# Fitting a nanobody to a helical surface of mixed chemistry

Helices that display isoleucine and valine among glutamate and glutamine pose an awkward problem: a binder must cover the greasy side chains without leaving their polar neighbors short of partners. Here that surface belongs to the master regulator for biofilm formation from Paenibacillaceae, and the binder is a nanobody. Every structure and binding effect below is computed, not measured.

Target sequence: MEHFTNTEMVVREDILAKTKELAQLLTTSTEVQFYQQAERQIATNEHIQTLISAIKKKQKEIVAFEKFDNEVMVKKIEKEIEDLQDELDNIPIVREFQQSQVDINYQLQLVMSVIRDTIADKINVEAGETPPPSTCSE

Starting nanobody: EVQLVESGGGVVQPGGSLRLSCVASRIVHLGIRIAWYRQTPGNQRDWLATIKLAKKIEYADSVKGRFTVSRDNAKNTVYLQMNSLRPEDTALYYCRDESTDYWGQGTLVTVSS

Predicted complex (target, then binder):
């Protein structure tokens, strides 16, 4: 039977508990639920999986021809990958899945920047430094 | 529609170094031709470098020797290593998939004392 010392576990446990609460809240978001639905549809779609496998195989081929300095074949395979990627990207559930990854990643970056800014503000008040800039885009 | 996410921006002193990352939203892979651009307020986006899937690289003269692009295909990530940074390098840095014309949202780099 394993035992914990209460002093160290209480400090880590409090932070861990808050982190788990935050993660659970994030997983109930519409963006995460949609991602999970799209992921399941993609995983069971034979056509999509065939396209994914073909692209991965061609990526391995490029590495081999790169080692031989065969630029003609590298360019040919790059074109073939582009064509397969275009076909994949035109499938609606693939488009939606890719957008949901971007949305989730943005939400995570926002959460992390709030945490960083909060900590930096505390440090900067004591040290007189400016906080790091947050990244924002269009 | 946006498939690329930049990260690694921040505040750095002149002469310092910073590494930016560009990650694709992924079913399969980061794009075949990935480029780095930067933009200062009131100006157009300036091309910095392009890296292909086979790792062939081209650099703009303005950053040659100071910036290095690399890619890790296992992690579907492209990096921009910036060394000997100058205040003139202060900008919003974007990655772009030149094959599909997707742009990332940008990461801010500030070079100041």
């Amino acid at each position: 039977m394993e035992h914990f010392t209460n002093t160290e576990m209480v400090v880590r446990e409090d932070i861990l508990a808050k982190t788990k609460e935050l993660a659970q809240l994030l997983t109930t978001s519409t963006e995460v639920q949609f991602y999970q639905q799209a992921e399941r549809q993609i995983a069971t779609n034979e056509h999509i999986q065939t396209l994914i496998s073909a692209i991965k195989k061609k990526q391995k081929e490029i590495v081999a021809f790169e080692k031989f300095d065969n630029e003609v074949m590298v360019k040919k395979i790059e074109k073939e990958i582009e064509d397969l990627q275009d076909e994949l990207d035109n499938i609606p559930i693939v488009r939606e899945f890719q957008q949901s990854q971007v949305d989730i990643n943005y939400q995570l970056q926002l959460v992390m920047s709030v945490i960083r800014d909060t900590i930096a503000d505390k440090i900067n008040v004591e040290a007189g430094e400016t906080p790091p800039p947050s990244t924002c885009s269009e | 529609e946006v498939q690329l996410v930049e990260s690694g921006g921040g505040v750095v002193q002149p002469g310092g170094s910073l590494r930016l990352s560009c990650v694709a939203s992924r079913i399969v892979h980061l794009g075949i031709r990935i480029a780095w651009y930067r933009q200062t307020p009131g100006n157009q986006r300036d091309w910095l470098a392009t890296i292909k899937l086979a790792k062939k690289i081209e650099y703009a003269d303005s950053v040659k020797g100071r910036f290095t692009v690399s890619r890790d295909n296992a992690k579907n990530t492209v990096y921009l290593q910036m060394n000997s940074l100058r205040p003139e390098d202060t900008a919003l840095y974007y990655c772009r998939d030149e094959s599909t014309d997707y742009w990332g949202q940008g990461t801010l780099v500030t070079v100041s004392s």

Numbering runs sequentially along each chain, with no antibody scheme. Each variant is built on and compared with the current lead, initially the starting nanobody.

## Binder position 32 and its neighbors

The first variant pairs I32V with S99Q. The binder's I32, in CDR1, rests against target E78 and I81, while S99 in CDR3 grazes target E82. The pair is predicted to be roughly binding-neutral and is not kept. The variant cannot be placed reliably on the target, so its contacts offer no explanation.

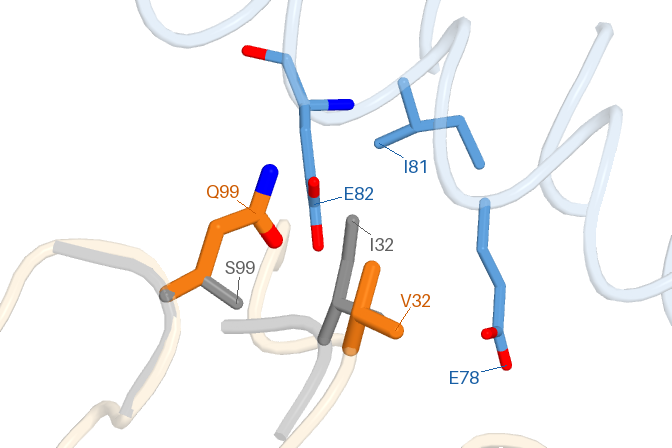
I32V and S99Q overlaid on the earlier pose near target E78, I81 and E82, with old side chains gray, new ones orange and target residues blue. Only one of the repeated predictions is pictured each time, with dashes for its possible hydrogen bonds; only those that persist from model to model count as bonds in the text.

Next come R33E and L53Y. Binder R33 has no steady partner, and L53 in CDR2 brushes target Q59 and I62. This variant is predicted to bind less favorably than the current lead. Its geometry is uncertain, but turning a positive charge negative near a glutamate-rich helix could cause repulsion.

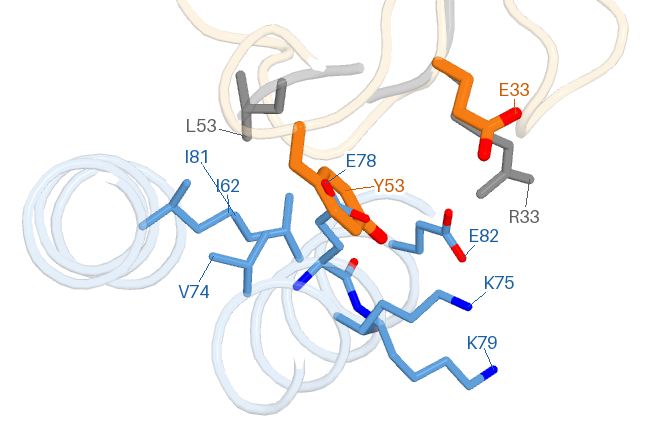
L53Y and R33E overlaid on the earlier pose near target I62, V74, E78 and E82.

H29R changes a histidine lying against target Q59, and I32Y puts a ring where isoleucine meets target E78 and I81. Their computed effect on binding is about neutral, and the current lead stays. No dependable pose emerges, though larger side chains seem tolerable here.

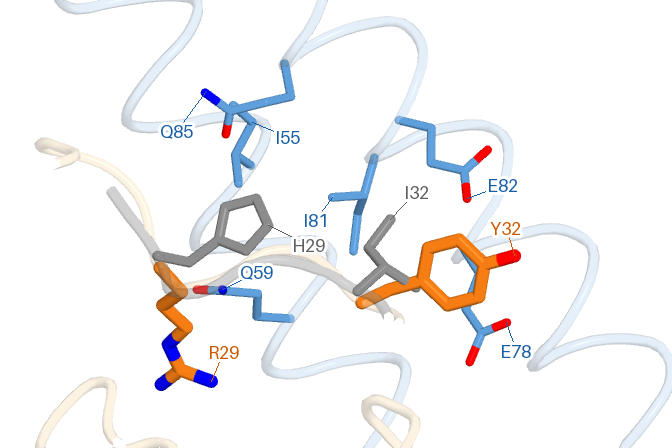
I32Y and H29R overlaid on the earlier pose near target Q59, E78, I81 and Q85.

## The hydrophobic patch and its acidic border

I27T is combined with I32L. Binder I27 nestles among target I42, I52, V94 and F97, while I32 covers target E78 and I81. With both installed, the nanobody is expected to be an inferior binder. The new contacts are unknown, but threonine plausibly offers too little carbon, and an unsatisfied hydroxyl, to so greasy a patch. I32L may contribute too.

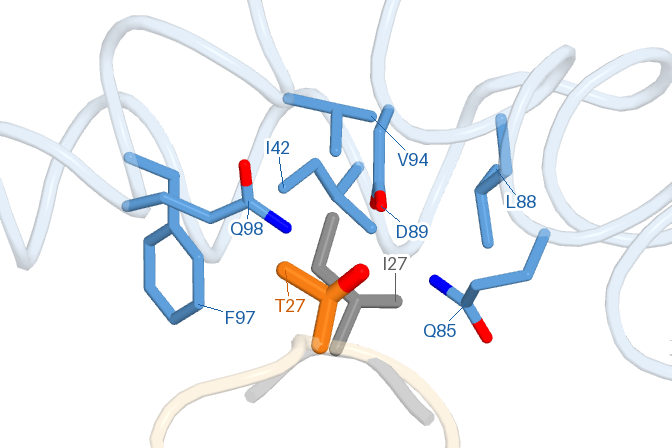
I27T with target I42, L88, V94 and F97.

I32G, R33G and S99D remove the side chain touching target E78 and I81, strip away its unpartnered neighbor, and put an acid beside target E82. The modelled complex is weaker, with no trustworthy pose. Lost packing, a floppier loop and charge repulsion are all possible causes.

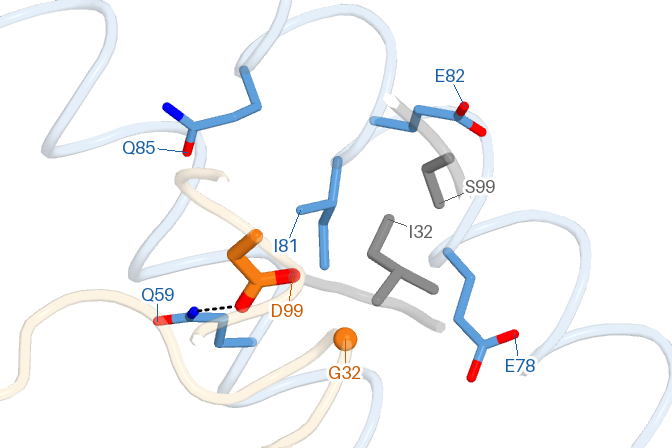
I32G and S99D with target E78, I81 and E82.

Another variant carries I27L, V28Y and L53Y. Binder I27 occupies the hydrophobic patch, V28 meets target I52 and I55, and L53 skims target Q59 and I62. It is predicted to perform about on par with the current lead and is set aside. Its placement is unclear, but leucine and tyrosine may preserve enough nonpolar surface.

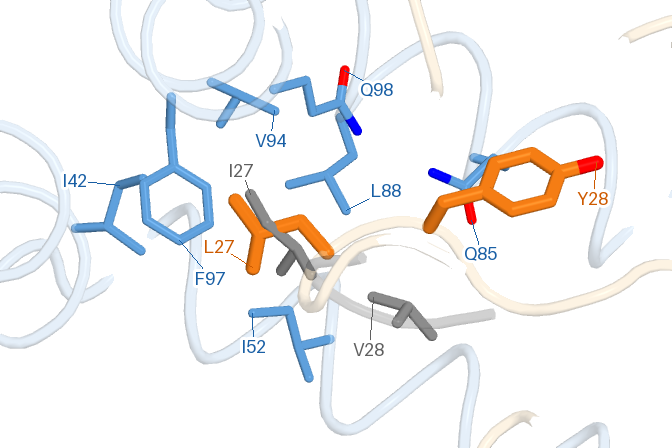
I27L and V28Y with target I42, I52, V94 and F97.

## Where CDR1, CDR2 and CDR3 meet the helices

R33Y, L53E and A54R alter the unpartnered arginine, the leucine near target Q59 and I62, and an alanine set against target E66. Together they are a predicted loss for binding. Without a reliable structure, one guess is that the new glutamate is repelled by the target's own. Losing R33 may matter as well.

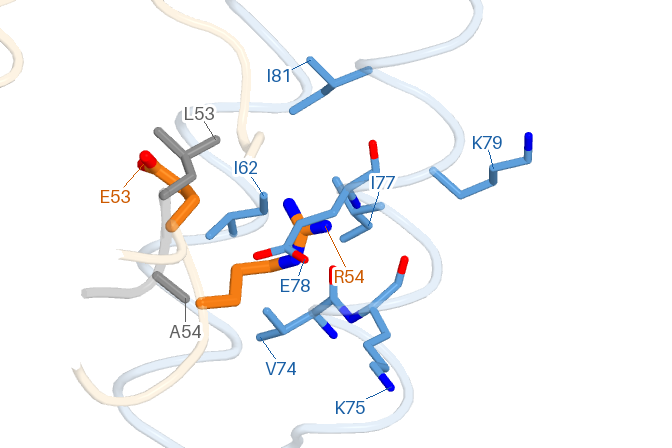
A54R and L53E overlaid on the earlier pose near target I62, V74 and E78.

V28T, I32K and S99Q replace the binder residues at target I52 and I55, at E78 and I81, and near E82, respectively. The variant is expected to bind less favorably than the current lead, and its pose is unresolved. Since S99Q also appears in a neutral variant, suspicion falls on making two hydrophobic contacts polar.

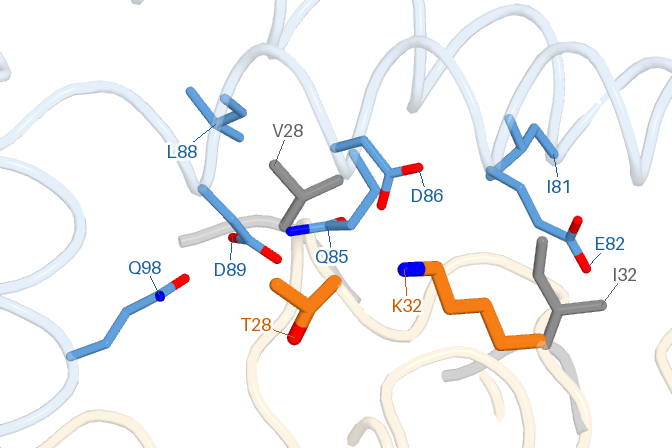
V28T and I32K overlaid on the earlier pose near target I81, E82, Q85 and L88.

K55Y in CDR2 and T100H in CDR3, still made on the starting nanobody, change residues with no lasting target contact. The computed effect is an improvement, and this becomes the current lead. Binder Y55 now lies against target V63, and H100 lightly touches target E82. The whole pose shifts, letting binder Q3 hydrogen-bond to target N105 and binder K56 lean on target E66. Covering a valine with an aromatic ring probably helps, though neither mutation is tested alone.

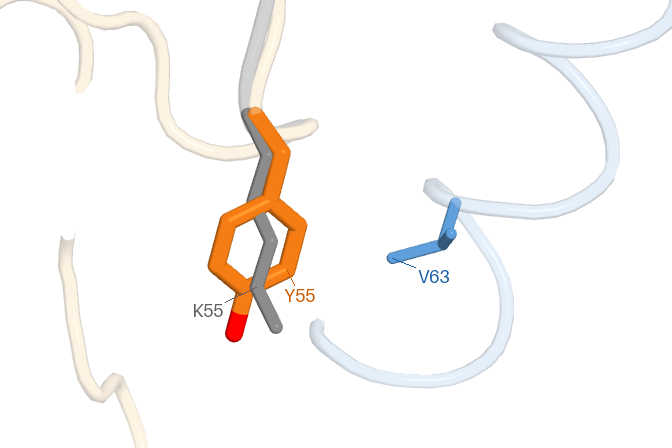
K55Y beside target V63, with the old binder overlaid on the new pose.

## Binder position 28 and target I55

On this new background, V28S and I32Y change the valine against target I52 and I55 and the isoleucine now against target E78 and E82. The result is expected to be a far inferior binder. No clear pose is available, but I32Y was tolerated earlier, which points toward small, polar serine failing to cover the target's isoleucines.

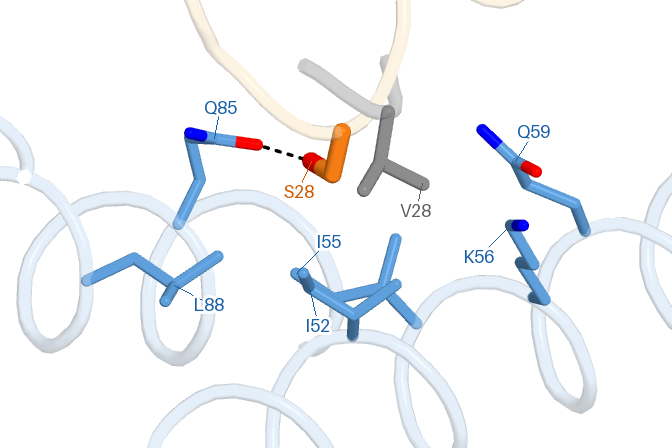
V28S with target I52, I55, K56 and L88.

V28G removes that same valine side chain, while K56T shortens the binder lysine resting on target E66. When both are introduced, the predicted complex is much weaker and its arrangement uncertain. Glycine would leave a gap at target I52 and I55, although losing the lysine could add to the cost.

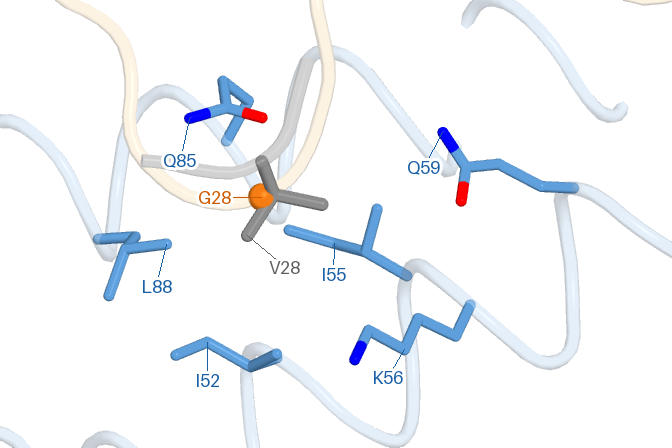
V28G with target I52, I55, Q59 and Q85.

## Along the target helix from I55 to E66

L30S replaces a binder leucine with no steady contact, and A54G trims the alanine touching target I62 and E66. This variant is predicted to outperform the current lead and takes its place. S30 remains unpartnered, but the G54 backbone hydrogen-bonds to target E66, perhaps because dropping the methyl lets the loop approach more closely.

Elsewhere, binder I32 regains target I81, binder K52 meets target E66, and binder R33 forms a salt bridge with target E71. Binder Q3 loses its bond to target N105, and binder R26 loses a salt bridge with target D89.

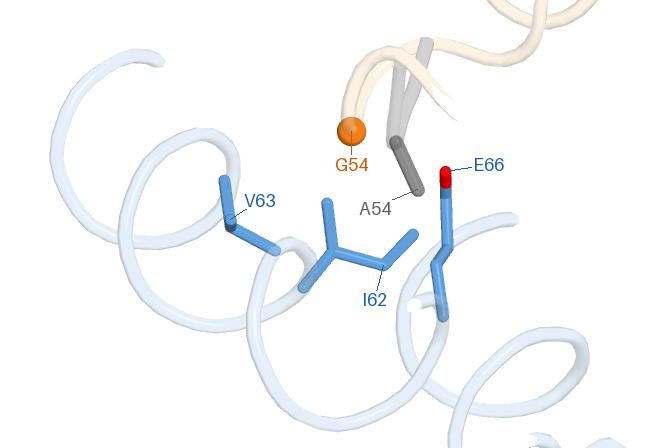
A54G with target I62, V63 and E66.

R26K, H29Y and I32F all fall in CDR1. At this stage binder R26 grazes target Q98, H29 hydrogen-bonds to target Q85, and I32 contacts target E78, I81 and E82. The trio is a predicted gain for binding and is carried forward.

K26 forms a salt bridge with target D89 and lies along Q98, while Y29 makes a backbone hydrogen bond to target Q59. F32 keeps the same partners, possibly covering them more fully. Binder Q3 and S30 gain hydrogen bonds to target N105 and Q59, and binder L53 settles onto target I62, while binder R33 loses its salt bridge and binder K56 its packing against target E66. The credit cannot be divided among the mutations.

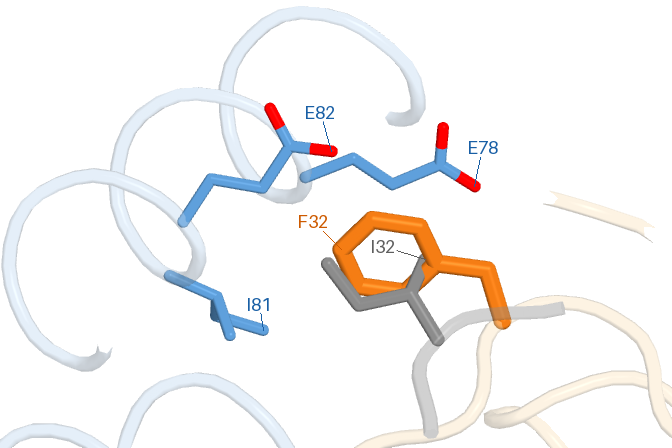
I32F with target E78, I81 and E82.

S30Y, L53R and G54R each add bulk. Binder S30 hydrogen-bonds to target Q59, L53 covers target Q59 and I62, and both L53 and G54 make backbone hydrogen bonds to target E66. The variant is predicted to bind far less favorably than the current lead.

Yet R53 forms salt bridges with target E66 and E78, Y30 contacts target Q59, I62 and I81, and R54 keeps its backbone bond. These contacts do not readily explain the drop. Salt bridges, which compete with water, may not repay the loss of leucine's contacts, the S30 hydrogen bond and binder K52's contact with target E66.

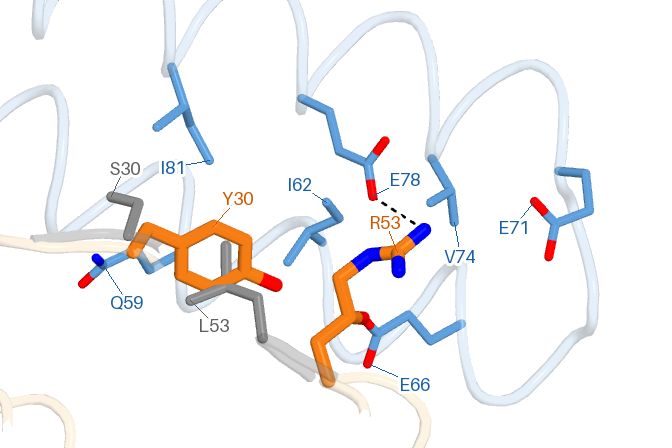
L53R and S30Y with target Q59, I62, E66 and E78.

V28T and F32I change the valine now against target I55 and K56 and the ring over target E78, I81 and E82. The computed effect on binding is a large reduction. T28 retains target I55 and a backbone hydrogen bond to Q85 but loses target K56. Binder I32 misses target I81, and binder L53 loses its backbone bond to target E66. Poorer hydrophobic coverage at either mutated position could be responsible.

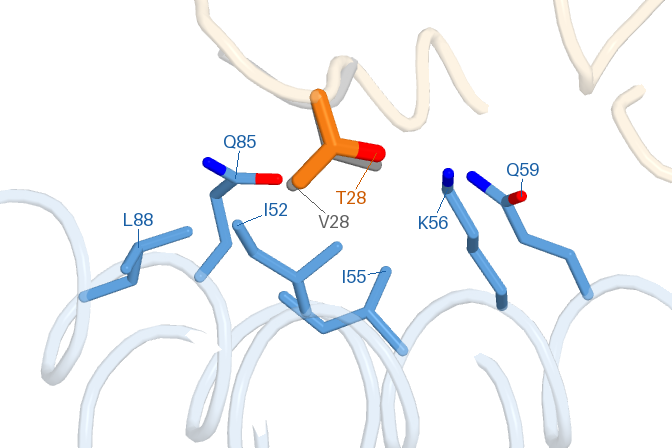
V28T with target I55, K56 and Q85.

## What this surface asks of a binder

The best design overall carries R26K, H29Y, L30S, I32F, A54G, K55Y and T100H. It is predicted to bind far better than the start, through a confidently modelled interface.

Final nanobody: EVQLVESGGGVVQPGGSLRLSCVASKIVYSGFRIAWYRQTPGNQRDWLATIKLGYKIEYADSVKGRFTVSRDNAKNTVYLQMNSLRPEDTALYYCRDESHDYWGQGTLVTVSS

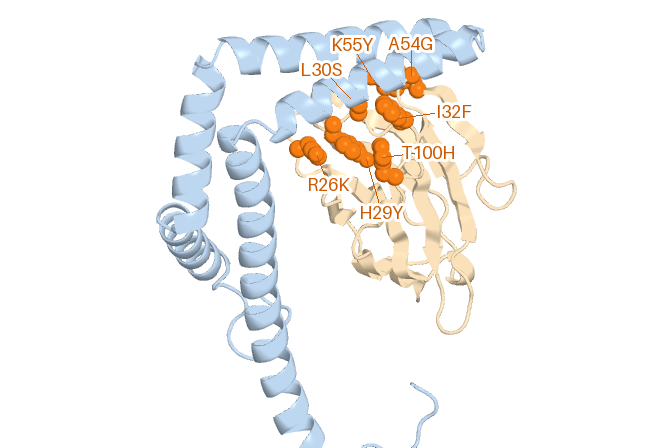
The final complex, with the target pale blue, the binder pale orange and side chains that differ from the start as orange spheres.

The predictions favor a hydrophobic core in CDR1: I27 against target I42, I52, V94 and F97, V28 against target I55, and F32 over target I81. In CDR2 they favor L53 on target I62, Y55 on target V63, and glycine at 54, where the backbone engages target E66. Polar links complete the modelled interface, including binder K26 to target D89, binder S30 to target Q59, binder K56 to target D69 and binder H100 to target E82.

They disfavor small polar residues at binder positions 27 and 28, glycine at 28 or 32, charge at 32 or 53, arginine at 54, and replacing R33. Because every variant combines mutations, these preferences are inferences. The most consistent is to keep the target's nonpolar patches covered and arrange polar partners around them.